The target was a serine hydrolase from Geoanaerobacter pelophilus.

Target sequence: MNKEMSERALEYLAVEEFPFGIASGIPVGVTVAGKFGEKESGPNLQVKSLHDYGIVYHAKQPYLICIMTEGDNFYNLAPIIHEISRTVYEEVENQTRSQ

Starting minibinder sequence: EPRLLPIFLFFRFKNGRPPDVRVRILDEDGRPYELDISLKDGTLRVRARDDPSVSLDFPLGPLRGDSWAYFALVFLRDDGSLVPDPEEFFRLSR

The predicted pose of the binder on its target:
Amino acid sequence: MNKEMSERALEYLAVEEFPFGIASGIPVGVTVAGKFGEKESGPNLQVKSLHDYGIVYHAKQPYLICIMTEGDNFYNLAPIIHEISRTVYEEVENQTRSQ
Amino acid sequence: EPRLLPIFLFFRFKNGRPPDVRVRILDEDGRPYELDISLKDGTLRVRARDDPSVSLDFPLGPLRGDSWAYFALVFLRDDGSLVPDPEEFFRLSR
Repeated sequence: MNKEMSERALEYLAVEEFPFGIASGIPVGVTVAGKFGEKESGPNLQVKSLHDYGIVYHAKQPYLICIMTEGDNFYNLAPIIHEISRTVYEEVENQTRSQ
Repeated sequence: EPRLLPIFLFFRFKNGRPPDVRVRILDEDGRPYELDISLKDGTLRVRARDDPSVSLDFPLGPLRGDSWAYFALVFLRDDGSLVPDPEEFFRLSR
């Protein structure tokens, strides 16, 4: 397996225990149906893109969320997706708690 | 009554430069709220000027390097259509 495939395998292991992307910011057991992706571009592939989109099946209010990031390091981008997803989920939970 | 409103957010950060932040939150009529937006100590704060119930904090933490994020929150209608149309948002972020 080449170096890029080895890094891909490590990302899968992290998803298994602590999923990356939208799912990482919401409670275990809440279904997310969507697509996670990463891309490298630019000279020497120094531009990193990390994106995730999907439907979060919140019990009271399902929602569609799309997060796209770009920068110089995948590990700096993944926490951005995590925190946005967590904040959105908590807001949906707060707004629907009395329903 | 609580309302879940469409939110569109684009955020780009580069060390040593002001962040480029574009946010739209639409009311029930599809009109954008007037917003106060700030990024301080790693927290992106969005407040509707005339509606205190529309208020979000995104605790992004320390941002490193040249990073940006785009975020859209939309809801499915009972007929499976989206509110609002995501293609409209992509045009706005060009």

None of these binders was made or assayed, and every structure and binding effect described is a prediction.

## Variant 1: F75N and R94Q

Binder strand residue Phe75 packed against target Gln61 and Tyr63, while loop residue Arg94 made no lasting contact. Compared with the starting design, F75N and R94Q produced tighter predicted binding, and this variant became the incumbent. Neither new residue engaged the target steadily, but binder Leu4 gained packing on Tyr63, perhaps using room vacated by the ring.

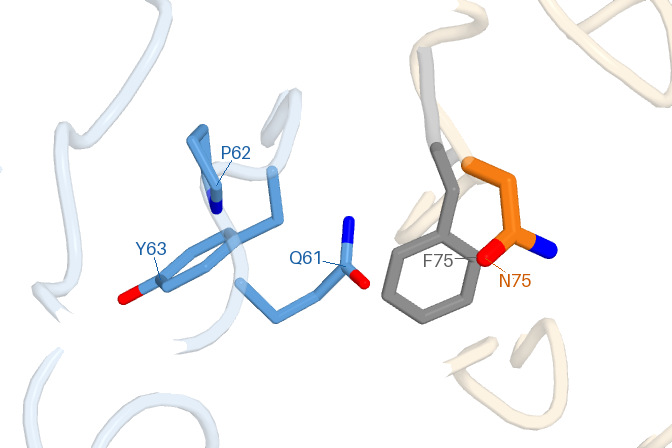
F75N near target Gln61, Pro62 and Tyr63, with the old side chain gray, the new one orange and target residues blue. Here and below, any dashes link polar atoms that lie close in one sampled model; the description keeps to bonds found in a majority of the models.

## Variant 2: L56M and F58M

On a neighbouring binder strand, Leu56 and Phe58 rested on Glu91 and Thr87 of the target helix. With L56M and F58M, the binder was predicted to hold the target far less firmly, and both were discarded. No reliable pose emerged; flexible methionines may have fitted the helix less well than the original side chains.

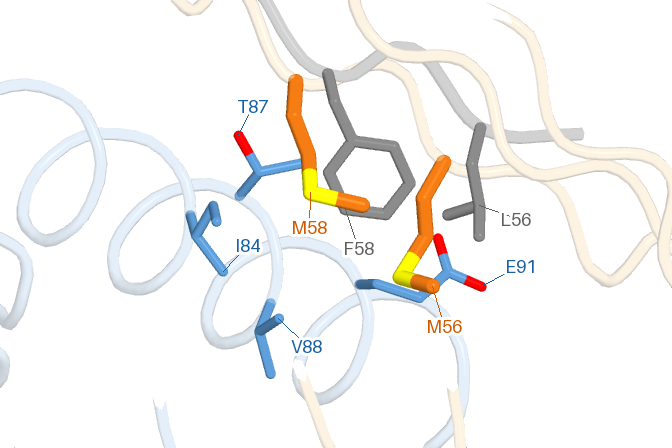
L56M and F58M beside target Ile84, Thr87, Val88 and Glu91.

## Variant 3: S67T and L73V

Binder strand residue Ser67 grazed target Glu70, Gly71 and Leu77, and Leu73 packed on target Tyr63 and Val88. The computed verdict on S67T and L73V was a gain, and both were retained. Thr67 also brushed target Ile80, while Val73 added target Ile65. Binder Leu76 gained a backbone hydrogen bond to target Pro62, although binder Phe71 lost Val88. Both new residues are β-branched, which may have steadied the strand.

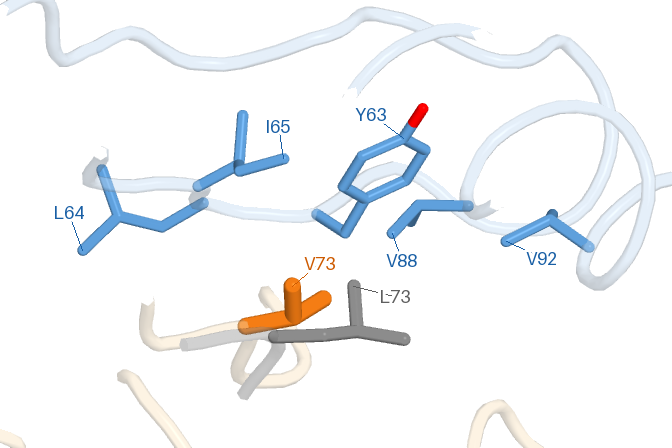
L73V among target Tyr63, Ile65, Val88 and Val92.

## Variant 4: F58E, L60F and L76V

Binder Phe58 packed on target Ile84 and Thr87, loop residue Leu60 lightly touched target Ile80 and Ile84, and Leu76 met target Ile55 and Pro62. Predicted binding strength with F58E, L60F and L76V seemed far lower than for the incumbent, which stood. The complex could not be placed with confidence. A charge against the hydrophobic helix face was a plausible cause, though no substitution was isolated.

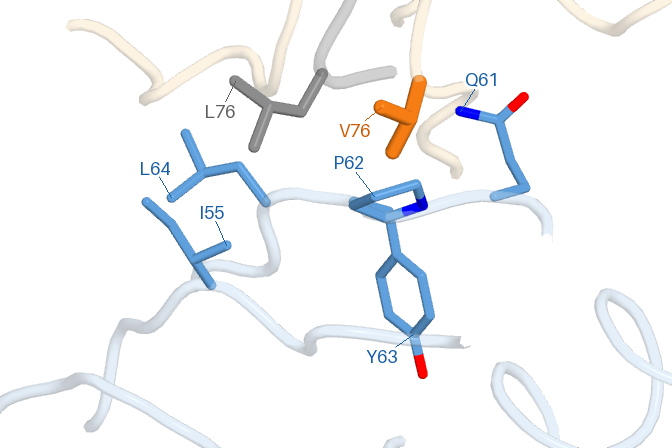
L76V laid onto the earlier design's pose, near target Ile55, Pro62 and Leu64.

## Variant 5: P2I, L4M and F71Y

In the binder's N-terminal loop, Pro2 skimmed target Gln99 and Leu4 packed on target Gln61, Tyr63 and Val92. Strand residue Phe71 lay against target Ile67 and Ile84. The P2I, L4M and F71Y variant was expected to bind far less tightly and was rejected. It had no dependable pose. Burying a hydroxyl between isoleucines could have been costly, but the loop changes might also have contributed.

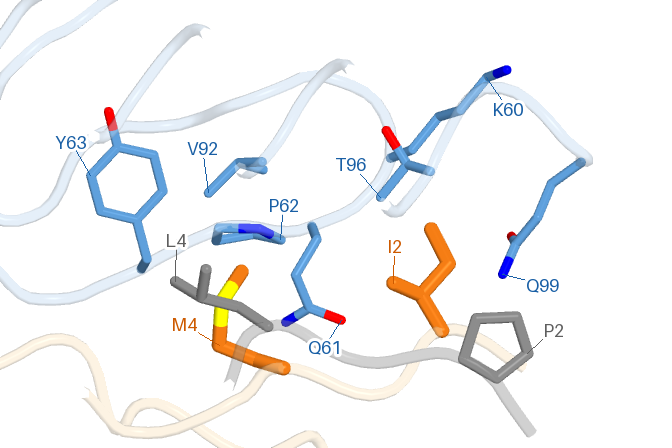
P2I and L4M near target Gln61, Tyr63, Val92 and Gln99.

## Variant 6: L60S

Binder Leu60 made only marginal contact with target Ile80 and Ile84. L60S produced far looser predicted binding than the incumbent and was dropped. This single change left no credible pose, suggesting that leucine shielded the hydrophobic patch or supported the binder's fold in a way serine could not.

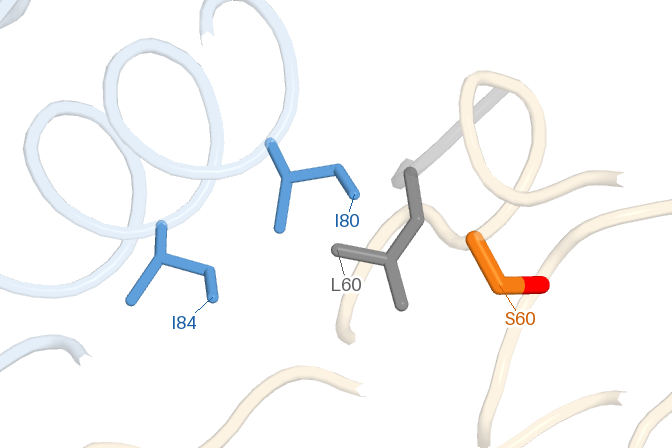
L60S opposite target Ile80 and Ile84.

## Variant 7: V74S

Binder strand residue Val74 met target Leu64 through both packing and a backbone hydrogen bond. With V74S, the modelled binder held the target more firmly and became the incumbent. Ser74 kept only the hydrogen bond. Binder Leu4 gained a backbone hydrogen bond to target Gln95, while Leu76 lost target Ile55. The smaller side chain may have let the binder settle differently.

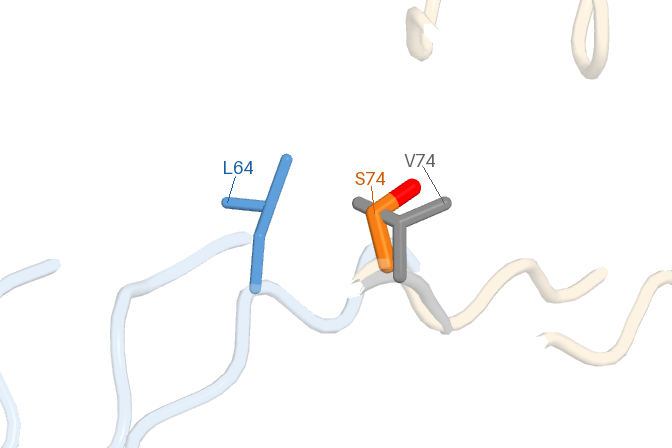
V74S beside target Leu64.

## Variant 8: L63F, Y70R and L82I

Binder loop residue Leu63 packed on target Ile80, and strand residue Leu82 on target Leu64. Tyr70 packed on target Met68 and paired with its backbone. L63F, Y70R and L82I together were computed as a gain and carried forward. Arg70 and Ile82 preserved their predecessors' contacts, arginine presumably packing through its aliphatic stem. Phe63 had no stable contact and binder Leu4 lost its bond to Gln95, so the contacts did not explain the improvement.

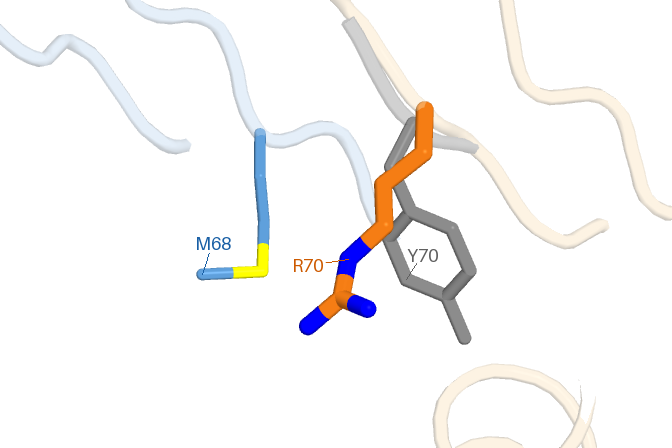
Y70R beside target Met68.

## Variant 9: G65P and W68R

Binder loop residue Gly65 had no persistent contact, whereas Trp68 packed on target Met68 and Glu70 and hydrogen-bonded to the latter, including backbone to backbone. Predicted binding with G65P and W68R appeared far weaker, and neither was kept. No convincing pose remained. Proline may have distorted the loop entering the strand, or the indole's packing may have been missed.

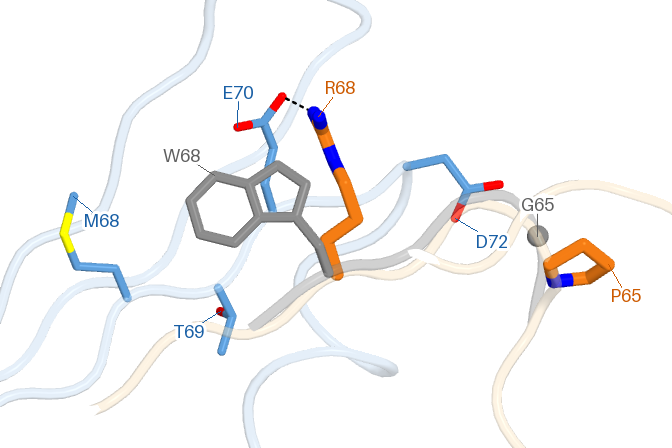
G65P and W68R near target Met68, Glu70 and Asp72.

## Variant 10: L5F and L76V

Binder loop residue Leu5 grazed target Gln95, while Leu76 packed on and backbone-bonded to target Pro62. The L5F and L76V variant was expected to bind about as tightly as the incumbent, which remained. Phe5 packed on target Glu91 and Gln95, and Val76 added target Ile55, Tyr63 and Leu64, without evident benefit. This tolerance of L76V suggested that variant 4 had suffered from its other substitutions.

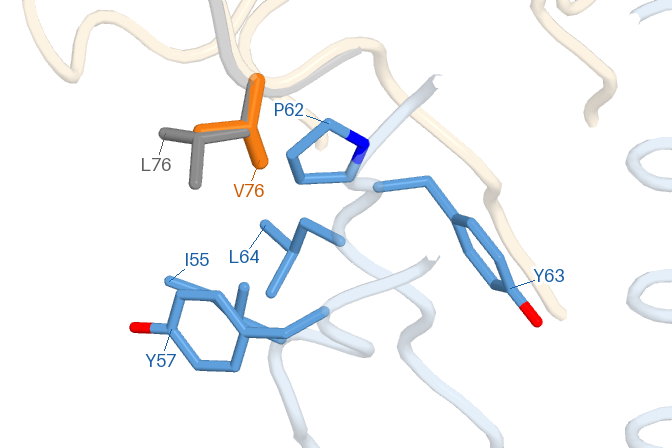
L76V among target Ile55, Pro62, Tyr63 and Leu64.

## Variant 11: E1G and S55A

The binder's terminal Glu1 made no regular contact, and strand residue Ser55 just reached target Glu91. E1G and S55A produced roughly equivalent predicted binding and were not adopted. Gly1 skimmed target Gln99, Ala55 still brushed Glu91, and binder Leu76 regained target Ile55. Both substituted positions appeared peripheral.

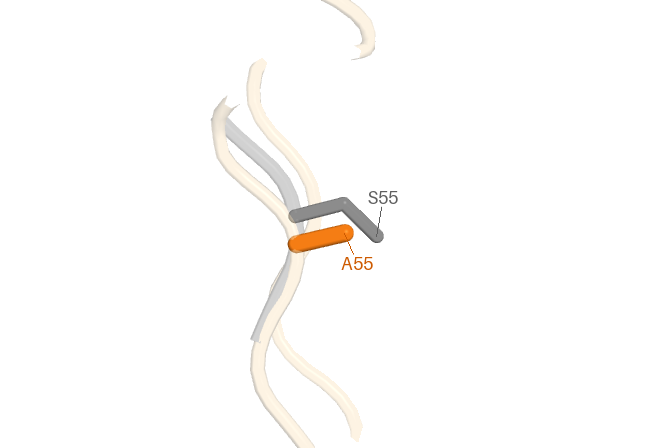
S55A, with no target residue near enough to draw.

## Variant 12: L56F and D66G

Binder Leu56 packed on target Glu91, and loop residue Asp66 skirted target Glu70, Gly71 and Asp72. With L56F and D66G, the binder was predicted to hold the target far less firmly, so the incumbent stood. Phe56 kept Glu91, Gly66 lost Asp72, and binder Phe89 gained target Cys66. These modest changes left the loss unexplained, although glycine might have loosened the loop.

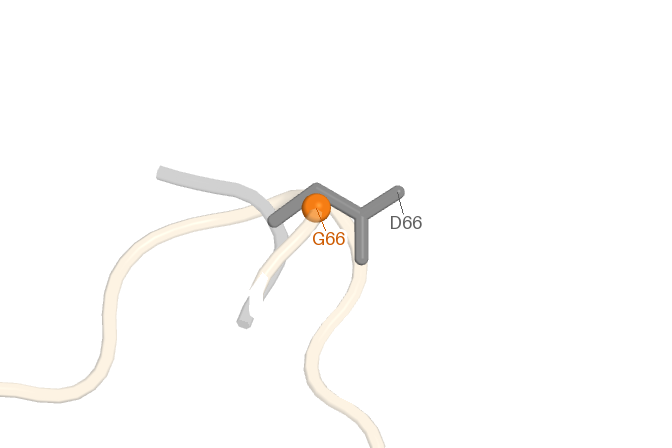
D66G, with no target residue within drawing range.

## Variant 13: L5Y and S55A

Binder Leu5 and Ser55 lightly touched target Gln95 and Glu91, respectively. The computed verdict on L5Y and S55A was a large loss, and the pair was discarded. Ala55 still grazed Glu91, but Tyr5 found no steady partner. Binder Arg70 lost its packing on target Met68, which new contacts with target Ile55, Glu83 and Gln95 apparently did not offset. Since S55A had been tolerated in variant 11, tyrosine was the likelier cause.

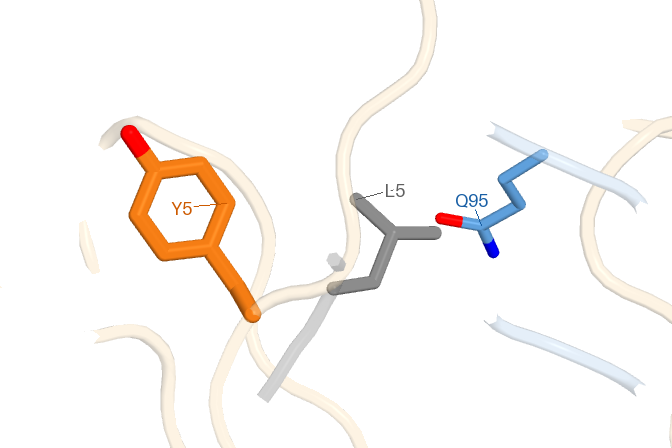
L5Y near target Gln95.

## Variant 14: S55A and F89R

Binder Ser55 sat at the margin of target Glu91, and helix residue Phe89 had no sustained target contact. Predicted binding with S55A and F89R seemed far below the incumbent's, and both were dropped. Ala55 remained marginal and Arg89 unengaged. Binder Leu4 and Leu76 gained target Gln95 and Ile55, but Arg70 again lost its packing on Met68. A charge replacing an aromatic ring may have disturbed the binder's own packing.

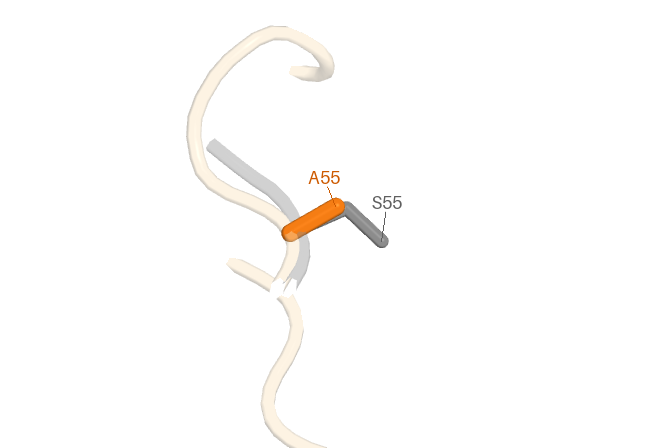
S55A, shown without target residues because none lay close enough.

## Variant 15: L5Y

Binder Leu5, which only grazed target Gln95, was next replaced singly. Taken alone, L5Y was expected to bind far less tightly than the incumbent and was rejected. Yet Tyr5 packed on Gln95, and binder Leu76 and Phe89 gained target Ile55 and Cys66. The contacts offered no explanation; because phenylalanine had been tolerated alongside L76V, the hydroxyl may have been the liability.

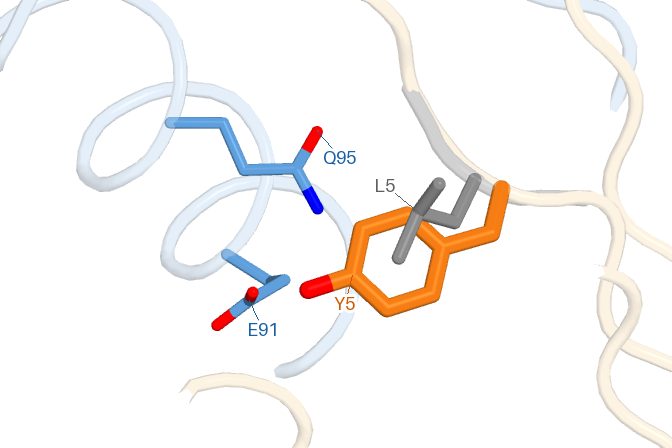
L5Y beside target Glu91 and Gln95.

## Variant 16: G65H

Binder Gly65 lay in the loop before the pairing strand, without steady target contact. G65H produced far looser predicted binding and was not retained. His65 made no lasting contact either, but the pose shifted. Binder Pro86 and Phe90 reached target Tyr53 and His51, while Arg70 and Ile82 lost their packing on target Met68 and Leu64. Together with variant 9, this suggested that the loop needed glycine's conformational freedom.

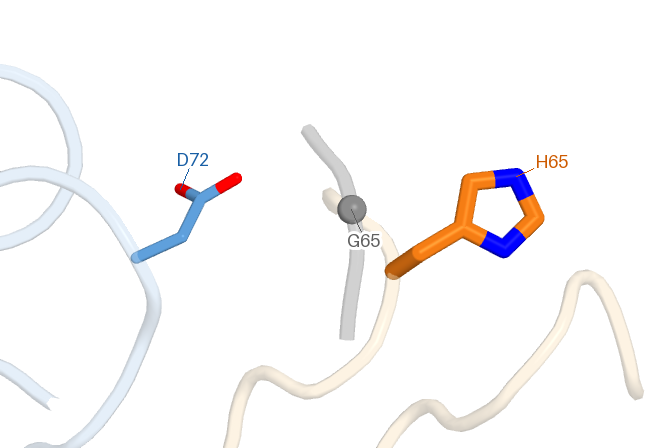
G65H near target Asp72.

## Variant 17: V54I, W68R and S93L

Binder strand residue Val54 and helix residue Ser93 lacked stable contacts, while Trp68 engaged target Met68 and Glu70. With V54I, W68R and S93L, the modelled binder held the target less firmly, leaving the incumbent in place. Ile54 stayed unengaged, Leu93 packed on target Cys66, and further contacts formed with target Gln61 and Leu64. Arg68 kept the backbone bond and formed a salt bridge with Glu70 but lost Met68, suggesting that charge pairing could not replace aromatic packing.

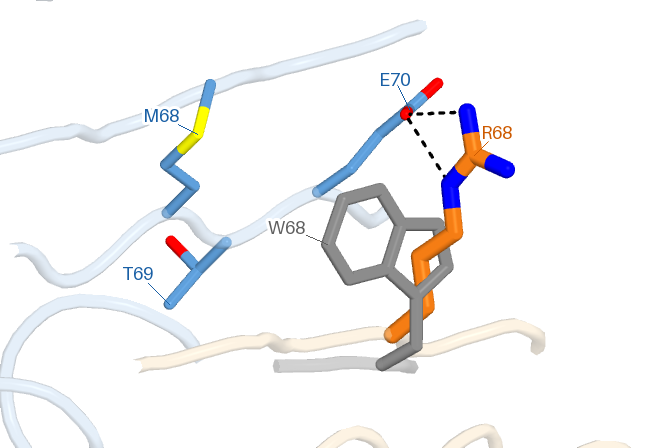
W68R beside target Met68, Thr69 and Glu70.

## The final design

Variant 8 was the best overall, carrying L63F, S67T, Y70R, L73V, V74S, F75N, L82I and R94Q. It was predicted to bind far better than the starting design, with a confidently modelled interface.

Final sequence: EPRLLPIFLFFRFKNGRPPDVRVRILDEDGRPYELDISLKDGTLRVRARDDPSVSLDFPLGPFRGDTWARFAVSNLRDDGSIVPDPEEFFRLSQ

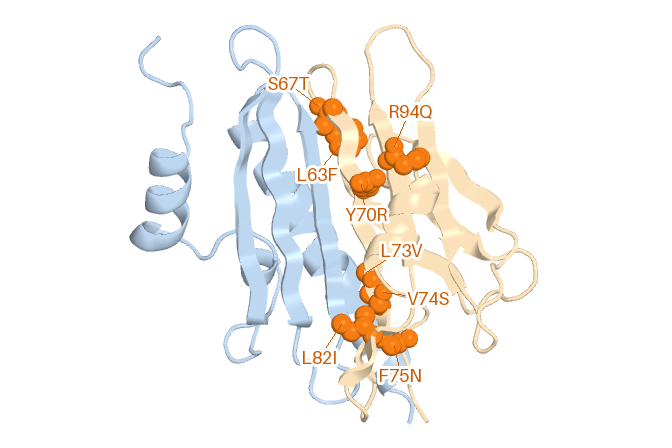
The final complex, with the target pale blue, the binder pale orange and side chains differing from the start as orange spheres.

The predictions favored a binder that extended the target's sheet, with binder residues 68, 70, 72, 74 and 76 pairing through their backbones with target Glu70, Met68, Cys66, Leu64 and Pro62. Along this strand they favored tryptophan at 68, a long side chain over Met68 at 70, and hydrophobic Phe71 and Val73 toward target Ile65, Ile67, Ile84 and Val88. Small polar residues suited 74 and 75, with Asn75 hydrogen-bonding to target Gln61 in the final model.

Around the strand, the favored design placed binder Leu4, Phe11, Leu56, Phe58 and Leu60 against the target helix from Ile80 to Val92, and binder Ile82, Pro86 and Phe90 over target Leu64 and Cys66. The clearest substitutions to avoid were L60S, G65H and L5Y, each predicted to be very costly alone. Changes at 56, 58 and 71, and arginine at 68 or 89, were disfavored only in combinations. Added contacts did not reliably improve predicted binding, whereas preserving the residues that appeared to shape the binder was repeatedly favored.